Client: The target is the putative C-type lectin protein FPV003/FPV258 from Avipoxvirus: MKSLILIAMLLMLDCANSLNCRGPYTSYNNKCIWVNRLDKMHHKKTYSEASTTCLITFPMGTLARRSLIDNEKDMKFISKFGMGQSLWIRDDKKPEVGKCAYTDGKTFGFSPCNATYGFVCID

The starting nanobody, numbered sequentially along its chain: EVQLVESGGGLVQPGGSLRLSCAASGFTFSKHYRSWVRQAPGKGLEWVATISIDSSPIDYVDSVKGRFTISRDNAKKSLYLQMNSLRAEDTAVYYCAKPDDRDPYYFYRGQGTLVTVSS

In silico complex, binder last:
């Protein structure tokens, strides 16, 4: 798809002129963000696995908070780079027991924490 | 081959202490961030603590701050977790973990060591 190739090219150009983000993180909208690319089958994780991955990967990050990414610019980026699929995030408030927050870049929702989704990390 | 072997778990009363160890081989120990993660019965993985390559602690999960101390000995290729003032909710299998050098979606862990905190 043209959109995916264009997004990849824009991210490469942004790295030359933006925040010094390390490892898998890319500079976008004044933050270092890592959006899971769902074209790889081994990238889907349960919520706890996704959260742990953000925390133990260099550099240390966390799942993105809803309040940080709940804006048009970030949501469009997340939708395009995540290919419109569900991605684990953190909500600013604790959800119901056994439910965890996600986004597809258009909406926010809650799913059983043992579902397997991609994820969004923030450094 | 990367190998991580956790030890030091056991049964302890609330308020007690344990020291966990992780022996590492198959990689250059001193060049990696190292972490402890845990899994309580019937629960998902929970990150506990991470230590930097220069041996200063980076951070801890809020529920263990002030009670747990992560440390490392690069000469002995060992990672440690000193656990004080243990609580029932600390009951879990504890794993040491390292990220993969090339695949940021993957991390290694050992078989784990069981910590049971019970009266």
């Amino acid at each position: 798809m043209k959109s995916l190739i264009l997004i990849a090219m824009l991210l490469m150009l942004d790295c030359a002129n933006s925040l010094n983000c390390r490892g898998p993180y890319t500079s976008y909208n004044n933050k270092c963000i890592w959006v899971n690319r769902l074209d790889k089958m081994h990238h889907k994780k349960t919520y706890s696995e996704a959260s742990t991955t953000c925390l133990i990967t260099f550099p240390m990050g966390t799942l993105a908070r809803r309040s940080l990414i709940d804006n048009e610019k970030d949501m469009k980026f997340i939708s395009k780079f995540g290919m419109g699929q569900s991605l684990w995030i953190r909500d600013d408030k604790k959800p119901e027991v056994g439910k965890c927050a996600y986004t597809d870049g258009k909406t926010f929702g809650f799913s059983p924490c043992n579902a397997t989704y991609g994820f969004v990390c923030i450094d | 081959e990367v190998q991580l072997v956790e030890s030091g778990g056991g049964l302890v009363q609330p308020g007690g202490s344990l020291r966990l160890s992780c022996a590492a081989s198959g990689f250059t120990f001193s060049k990696h961030y190292r972490s402890w993660v845990r899994q309580a019965p019937g629960k998902g993985l929970e990150w506990v603590a991470t230590i930097s390559i220069d041996s200063s602690p980076i951070d801890y999960v809020d529920s263990v701050k002030g009670r747990f101390t992560i440390s490392r000995d690069n000469a002995k290729k060992s990672l440690y977790l000193q656990m004080n003032s243990l609580r029932a909710e600390d009951t879990a299998v504890y794993y040491c973990a390292k990220p993969d050098d090339r695949d940021p979606y993957y991390f290694y862990r050992g078989q784990g060591t069981l910590v049971t905190v019970s009266s």

Consultant: All structures and outcomes here are computed predictions, untested by experiment.

Client: Tell me if Y to H at binder position 105 compromises binding.

Consultant: It doesn't; predicted binding strengthens, making this the running best. In CDR3, histidine keeps tyrosine's hydrogen bonds to target N36 and K45, loses contact with F119 and adds a bond to H43. Binder Y106 also gains a bond to that target histidine's backbone. The smaller, polar ring may suit these polar neighbours better.

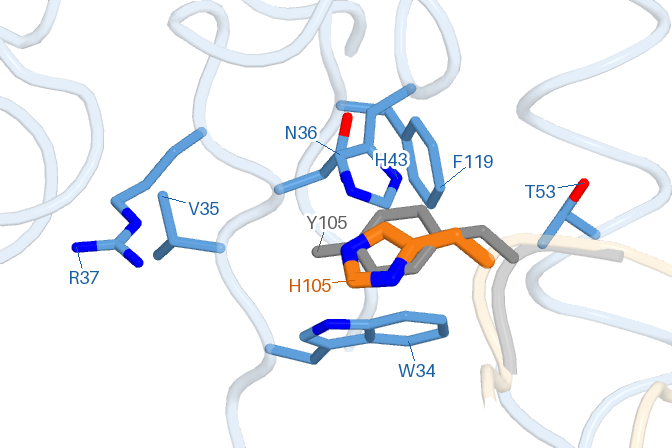
Y to H at position 105, with the old side chain gray, the new one orange and target residues, including W34, N36 and H43, blue. Only one of the repeated predictions is pictured each time, with dashes for its possible hydrogen bonds; the description keeps to bonds found in a majority of the models.

Client: I'm curious whether P to A at position 99 leaves the target bound more firmly than the running best does.

Consultant: No, about as firmly in the prediction, so proline stays. Either residue at this CDR3 position only grazes target I56 and T57.

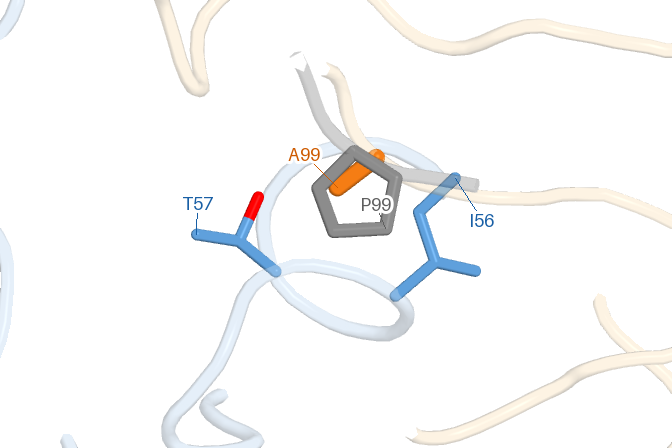
P to A at position 99, beside target I56 and T57.

Client: Evaluate Y to F at position 106 with F to Y at position 107.

Consultant: This candidate probably underperforms the running best by far. Binder Y106 hydrogen-bonds to the backbone of target H42 and H43, while binder F107 rests against target T52 and I56. With both mutations, no reliable complex emerges. Removing a bonding hydroxyl or adding one at a largely nonpolar contact could each be responsible.

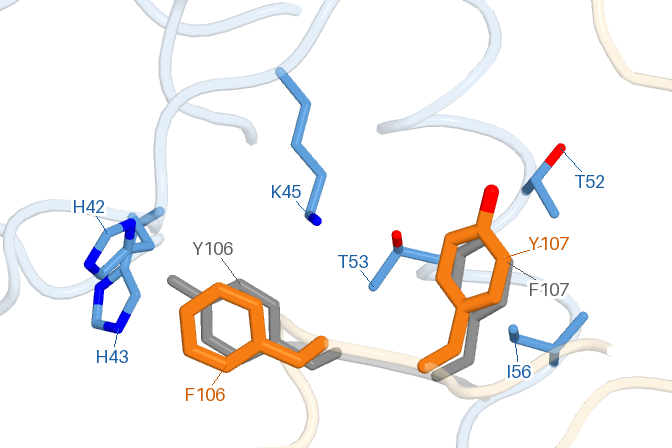
Y to F at position 106 and F to Y at position 107, near target H42, H43, T52 and I56.

Client: What's the likely effect of R to D at position 102, H to D at position 105 and Y to K at position 106?

Consultant: Likely a loss in binding. Position 102 has no lasting contact either way. Aspartate at 105 still bonds to target N36 but loses H43, and lysine gives up tyrosine's hold on target H42 and H43. Losing those histidine contacts may matter, though no mutation is isolated.

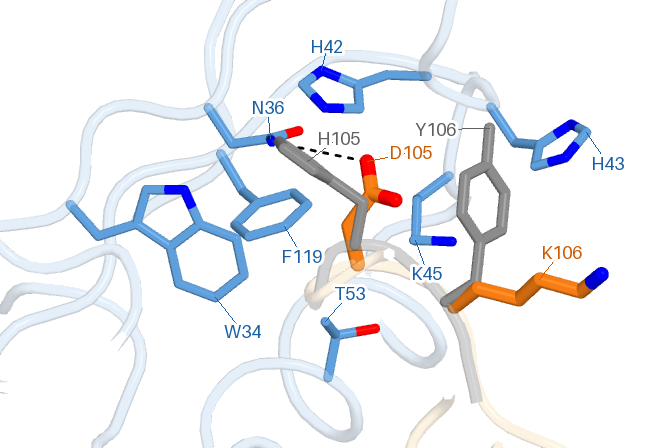
H to D at position 105 and Y to K at position 106, near target N36, H42 and H43.

Client: Is the candidate with R to I at position 34 and P to A at position 99 worth pursuing?

Consultant: Yes, it is predicted to bind better and becomes the running best. Position 34, in CDR1, makes no consistent target contact before or after, and 99 still just brushes target I56 and T57. Since alanine alone is neutral, isoleucine probably contributes, but the contacts don't explain how.

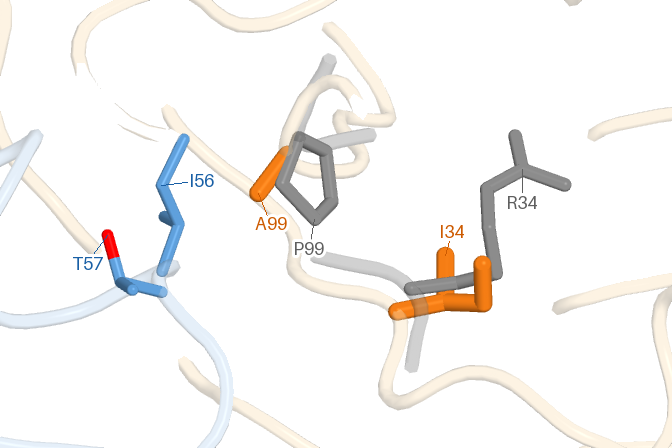
R to I at position 34 and P to A at position 99, with target I56 and T57.

Client: Tell me if T to W at position 50 with D to S at position 103 compromises binding.

Consultant: Yes, predicted binding is severely compromised. Binder T50, in CDR2, lightly touches target L55 and M60, and binder D103, in CDR3, hydrogen-bonds to target H42. The candidate cannot be placed with confidence. Tryptophan may be too bulky, serine may lose the bond, or both.

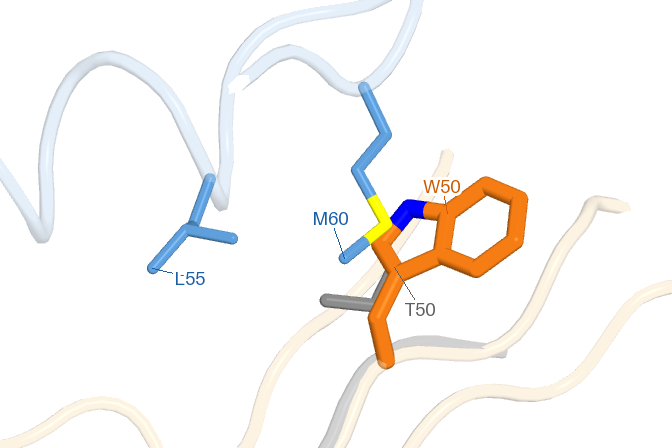
T to W at position 50, laid onto the earlier design's pose beside target L55 and M60.

Client: I'd appreciate your insight on whether Y to F at position 33 with H to L at position 105 holds the target more firmly.

Consultant: No, less firmly, as modelled. Either ring at CDR1 position 33 meets target F58. Leucine lies against target W34, H43 and F119, but its side chain cannot hydrogen-bond to N36, and binder Y106 loses its bond to target H43's backbone. Those polar losses are a plausible, unisolated cause.

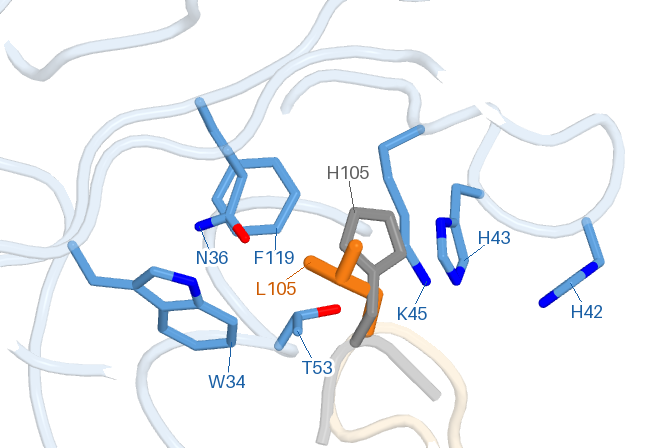
H to L at position 105, among target W34, N36, H43 and F119.

Client: Evaluate how D to R at position 59 affects this binder.

Consultant: It probably underperforms the running best. In CDR2, aspartate only skims target M60, whereas arginine lies against it and bonds to its backbone. Binder Y33 and T50 gain contacts too, but framework W47 loses target M60. That hydrophobic contact may be worth more than the additions.

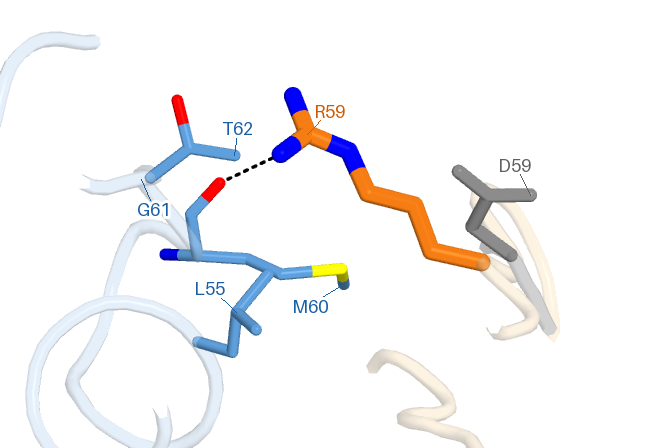
D to R at position 59, near target L55 and M60.

Client: What's the likely effect of Y to K at position 33?

Consultant: Likely a large loss in binding. Tyrosine sits against target F58, while the lysine candidate finds no dependable binding arrangement. A charged side chain is presumably a poor partner for this hydrophobic spot.

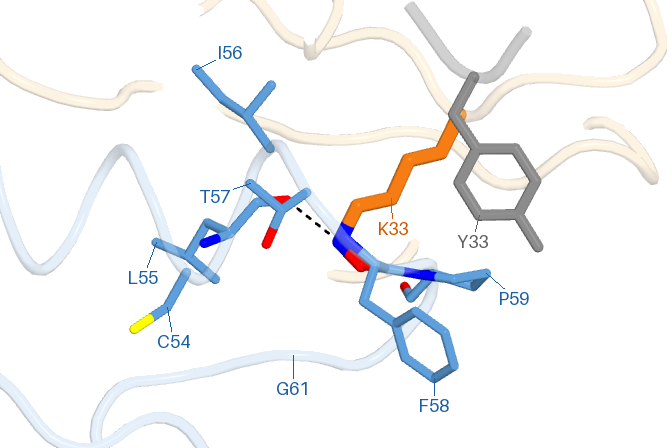
Y to K at position 33, near target I56, T57 and F58.

Client: Is it worth pursuing Y to P at position 33, A to P at position 99 and H to G at position 105 together?

Consultant: Yes, this is expected to bind better and becomes the running best. Binder P33 retains contact with target F58, and P99 settles against target I56, which alanine only grazes. Glycine gives up histidine's side-chain contacts but keeps the backbone bond to target K45.

Elsewhere, binder V37 meets target T52, binder D59 meets target M60, and binder D103 bonds to target H43. Binder Y106 loses its bond to that histidine, and F107 leaves target T52. Rigid prolines and a flexible glycine may reseat the loops, but none earns individual credit.

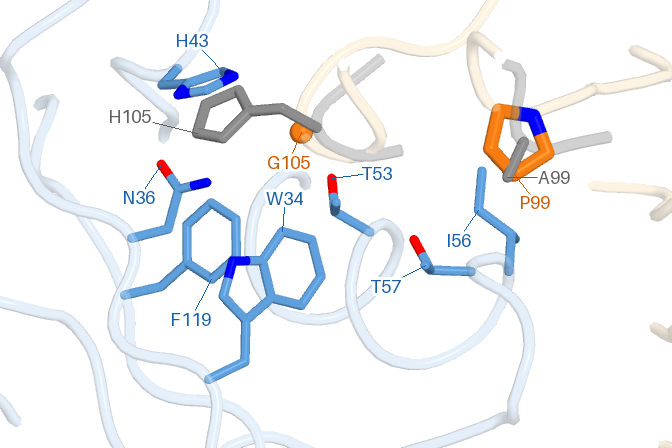
H to G at position 105 and A to P at position 99, near target W34, N36, I56 and T57.

Client: Tell me if G to D at position 105 with Y to K at position 106 compromises binding.

Consultant: Yes, heavily, according to the prediction. Aspartate adds contact with target W34 and a bond to N36, but lysine loses tyrosine's light touch on target H42 and H43. The framework also leaves target T52, and binder P99 leaves target I56, suggesting a poorer fit along that helix.

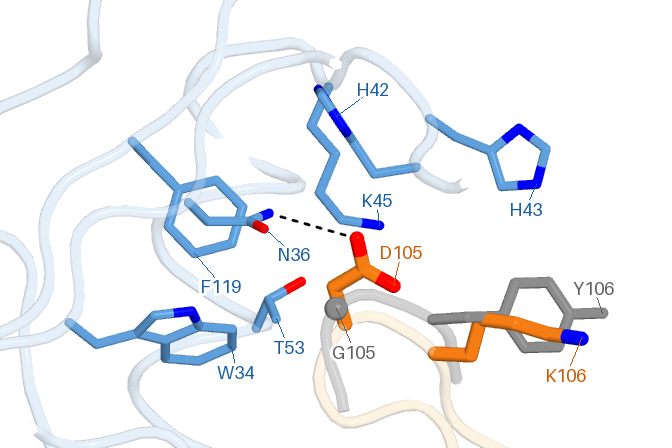
G to D at position 105 and Y to K at position 106, near target W34, N36, H42 and H43.

Client: I'm curious whether D to S at position 103, G to R at position 105 and F to Y at position 107 give a firmer hold.

Consultant: No, the computed hold is far weaker. In the running best, these positions engage target H42 and H43, K45, and I56, respectively. The candidate has no trustworthy placement, so the contacts cannot single out a cause.

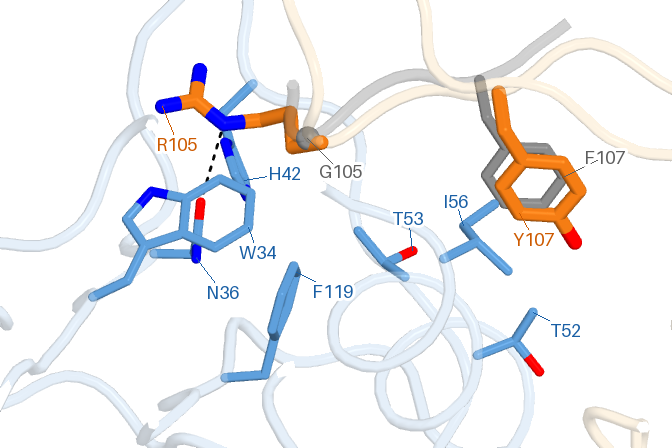
G to R at position 105 and F to Y at position 107, near target W34, N36, T52 and I56.

Client: Evaluate Y to K at position 106 alone.

Consultant: It probably falls far below the running best. Tyrosine brushes target H42 and H43, lysine only H43, and binder D103 no longer nestles against that residue. Tyrosine may support the neighbouring loop, or positive charge may be unwelcome here.

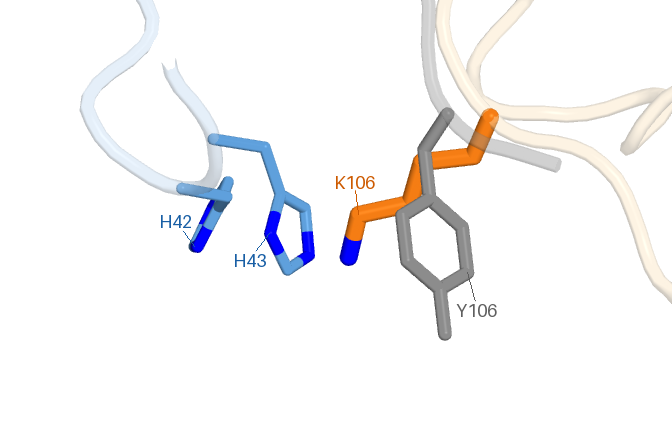
Y to K at position 106, beside target H42 and H43.

Client: What's the likely effect of P to D at position 99, G to D at position 105 and Y to R at position 106?

Consultant: Likely a steep loss in binding. Position 99 trades target I56 for T57 and a bond to F58's backbone, 105 gains a bond to target N36, and 106 drifts from the target histidines toward K45. Binder V37 shifts along the target helix and F107 regains target T52, but binder P33 and S35 lose target F58 and I56. The new contacts apparently cannot offset the disrupted packing.

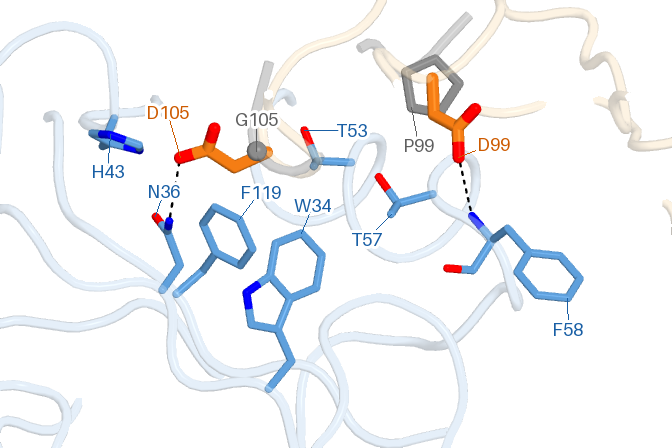
P to D at position 99 and G to D at position 105, near target N36, T57 and F58.

Client: Is D to S at position 103 worth pursuing alone?

Consultant: No, it is predicted to bind far worse. Aspartate hydrogen-bonds to target H42 and H43; with serine, no convincing complex forms. Serine is shorter and uncharged, so the carboxylate probably anchors CDR3. This could also account for the earlier losses involving this mutation.

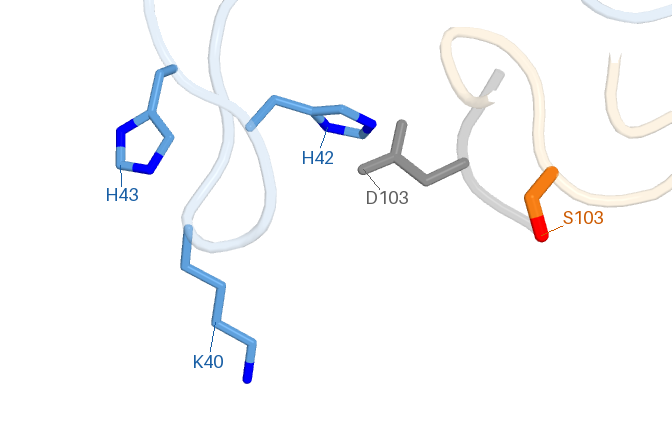
D to S at position 103, near target K40, H42 and H43.

Client: Tell me if P to H at position 99 with G to I at position 105 compromises binding.

Consultant: Yes, modelled binding drops sharply. Histidine exchanges proline's contact with target I56 for T57 and F58, and isoleucine adds contacts around target W34, N36 and F119. Meanwhile binder D103 loses target H43, and binder V37 loses target T52. The added bulk may displace more useful interactions.

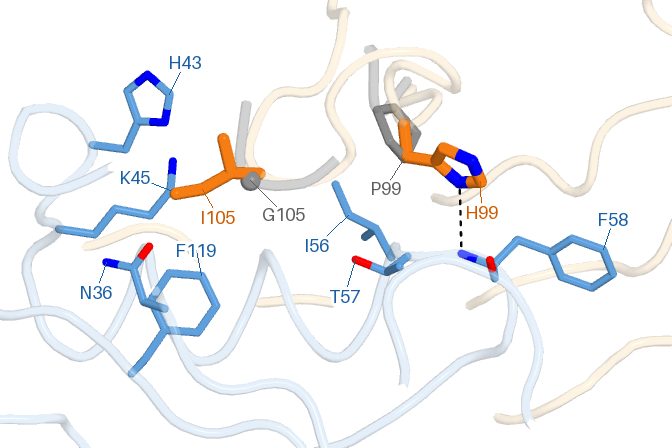
P to H at position 99 and G to I at position 105, near target N36, H43, I56 and F58.

Client: Which candidate ranks highest overall?

Consultant: The one carrying Y to P at position 33, R to I at position 34 and Y to G at position 105, with the original P99. It is predicted to bind far better than the start, with a confidently modelled interface.

Its sequence: EVQLVESGGGLVQPGGSLRLSCAASGFTFSKHPISWVRQAPGKGLEWVATISIDSSPIDYVDSVKGRFTISRDNAKKSLYLQMNSLRAEDTAVYYCAKPDDRDPGYFYRGQGTLVTVSS

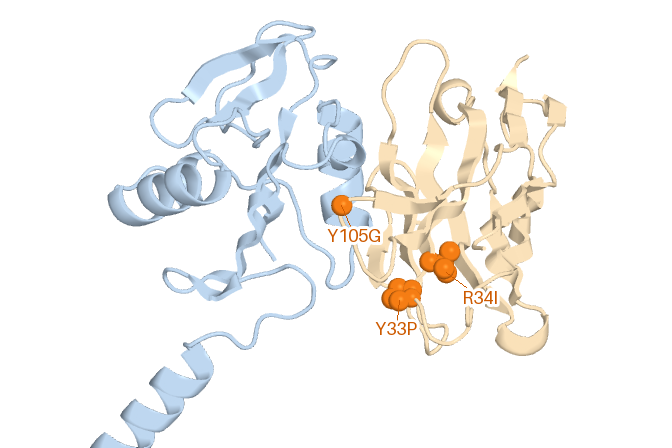
The whole final complex, with the target pale blue, the binder pale orange and side chains that differ from the start as orange spheres.

Client: What does this target want from a binder?

Consultant: The predictions favor mostly nonpolar cover for the target's T52 to M60 stretch. Binder V37 and L45 meet target T52; binder S35, P99 and F107 meet target I56; binder P33 meets target F58; and binder W47, I58 and D59 surround target M60.

They also favor aspartate at 103 for target H42 and H43, with tyrosine at 106 nearby. Binder P104 rests against target P24 and W34, and backbone hydrogen bonds link binder L45, P104 and G105 to target S48, T57 and K45, respectively. At 105, histidine beats tyrosine, while glycine works alongside the prolines at 33 and 99. Isoleucine at 34 seems to help indirectly.

They disfavor lysine at 33 or 106, arginine at 59, serine at 103, and combinations that put bulk or charge at 99 and 105. Extra contacts tend not to improve predicted binding when they come at the expense of this core.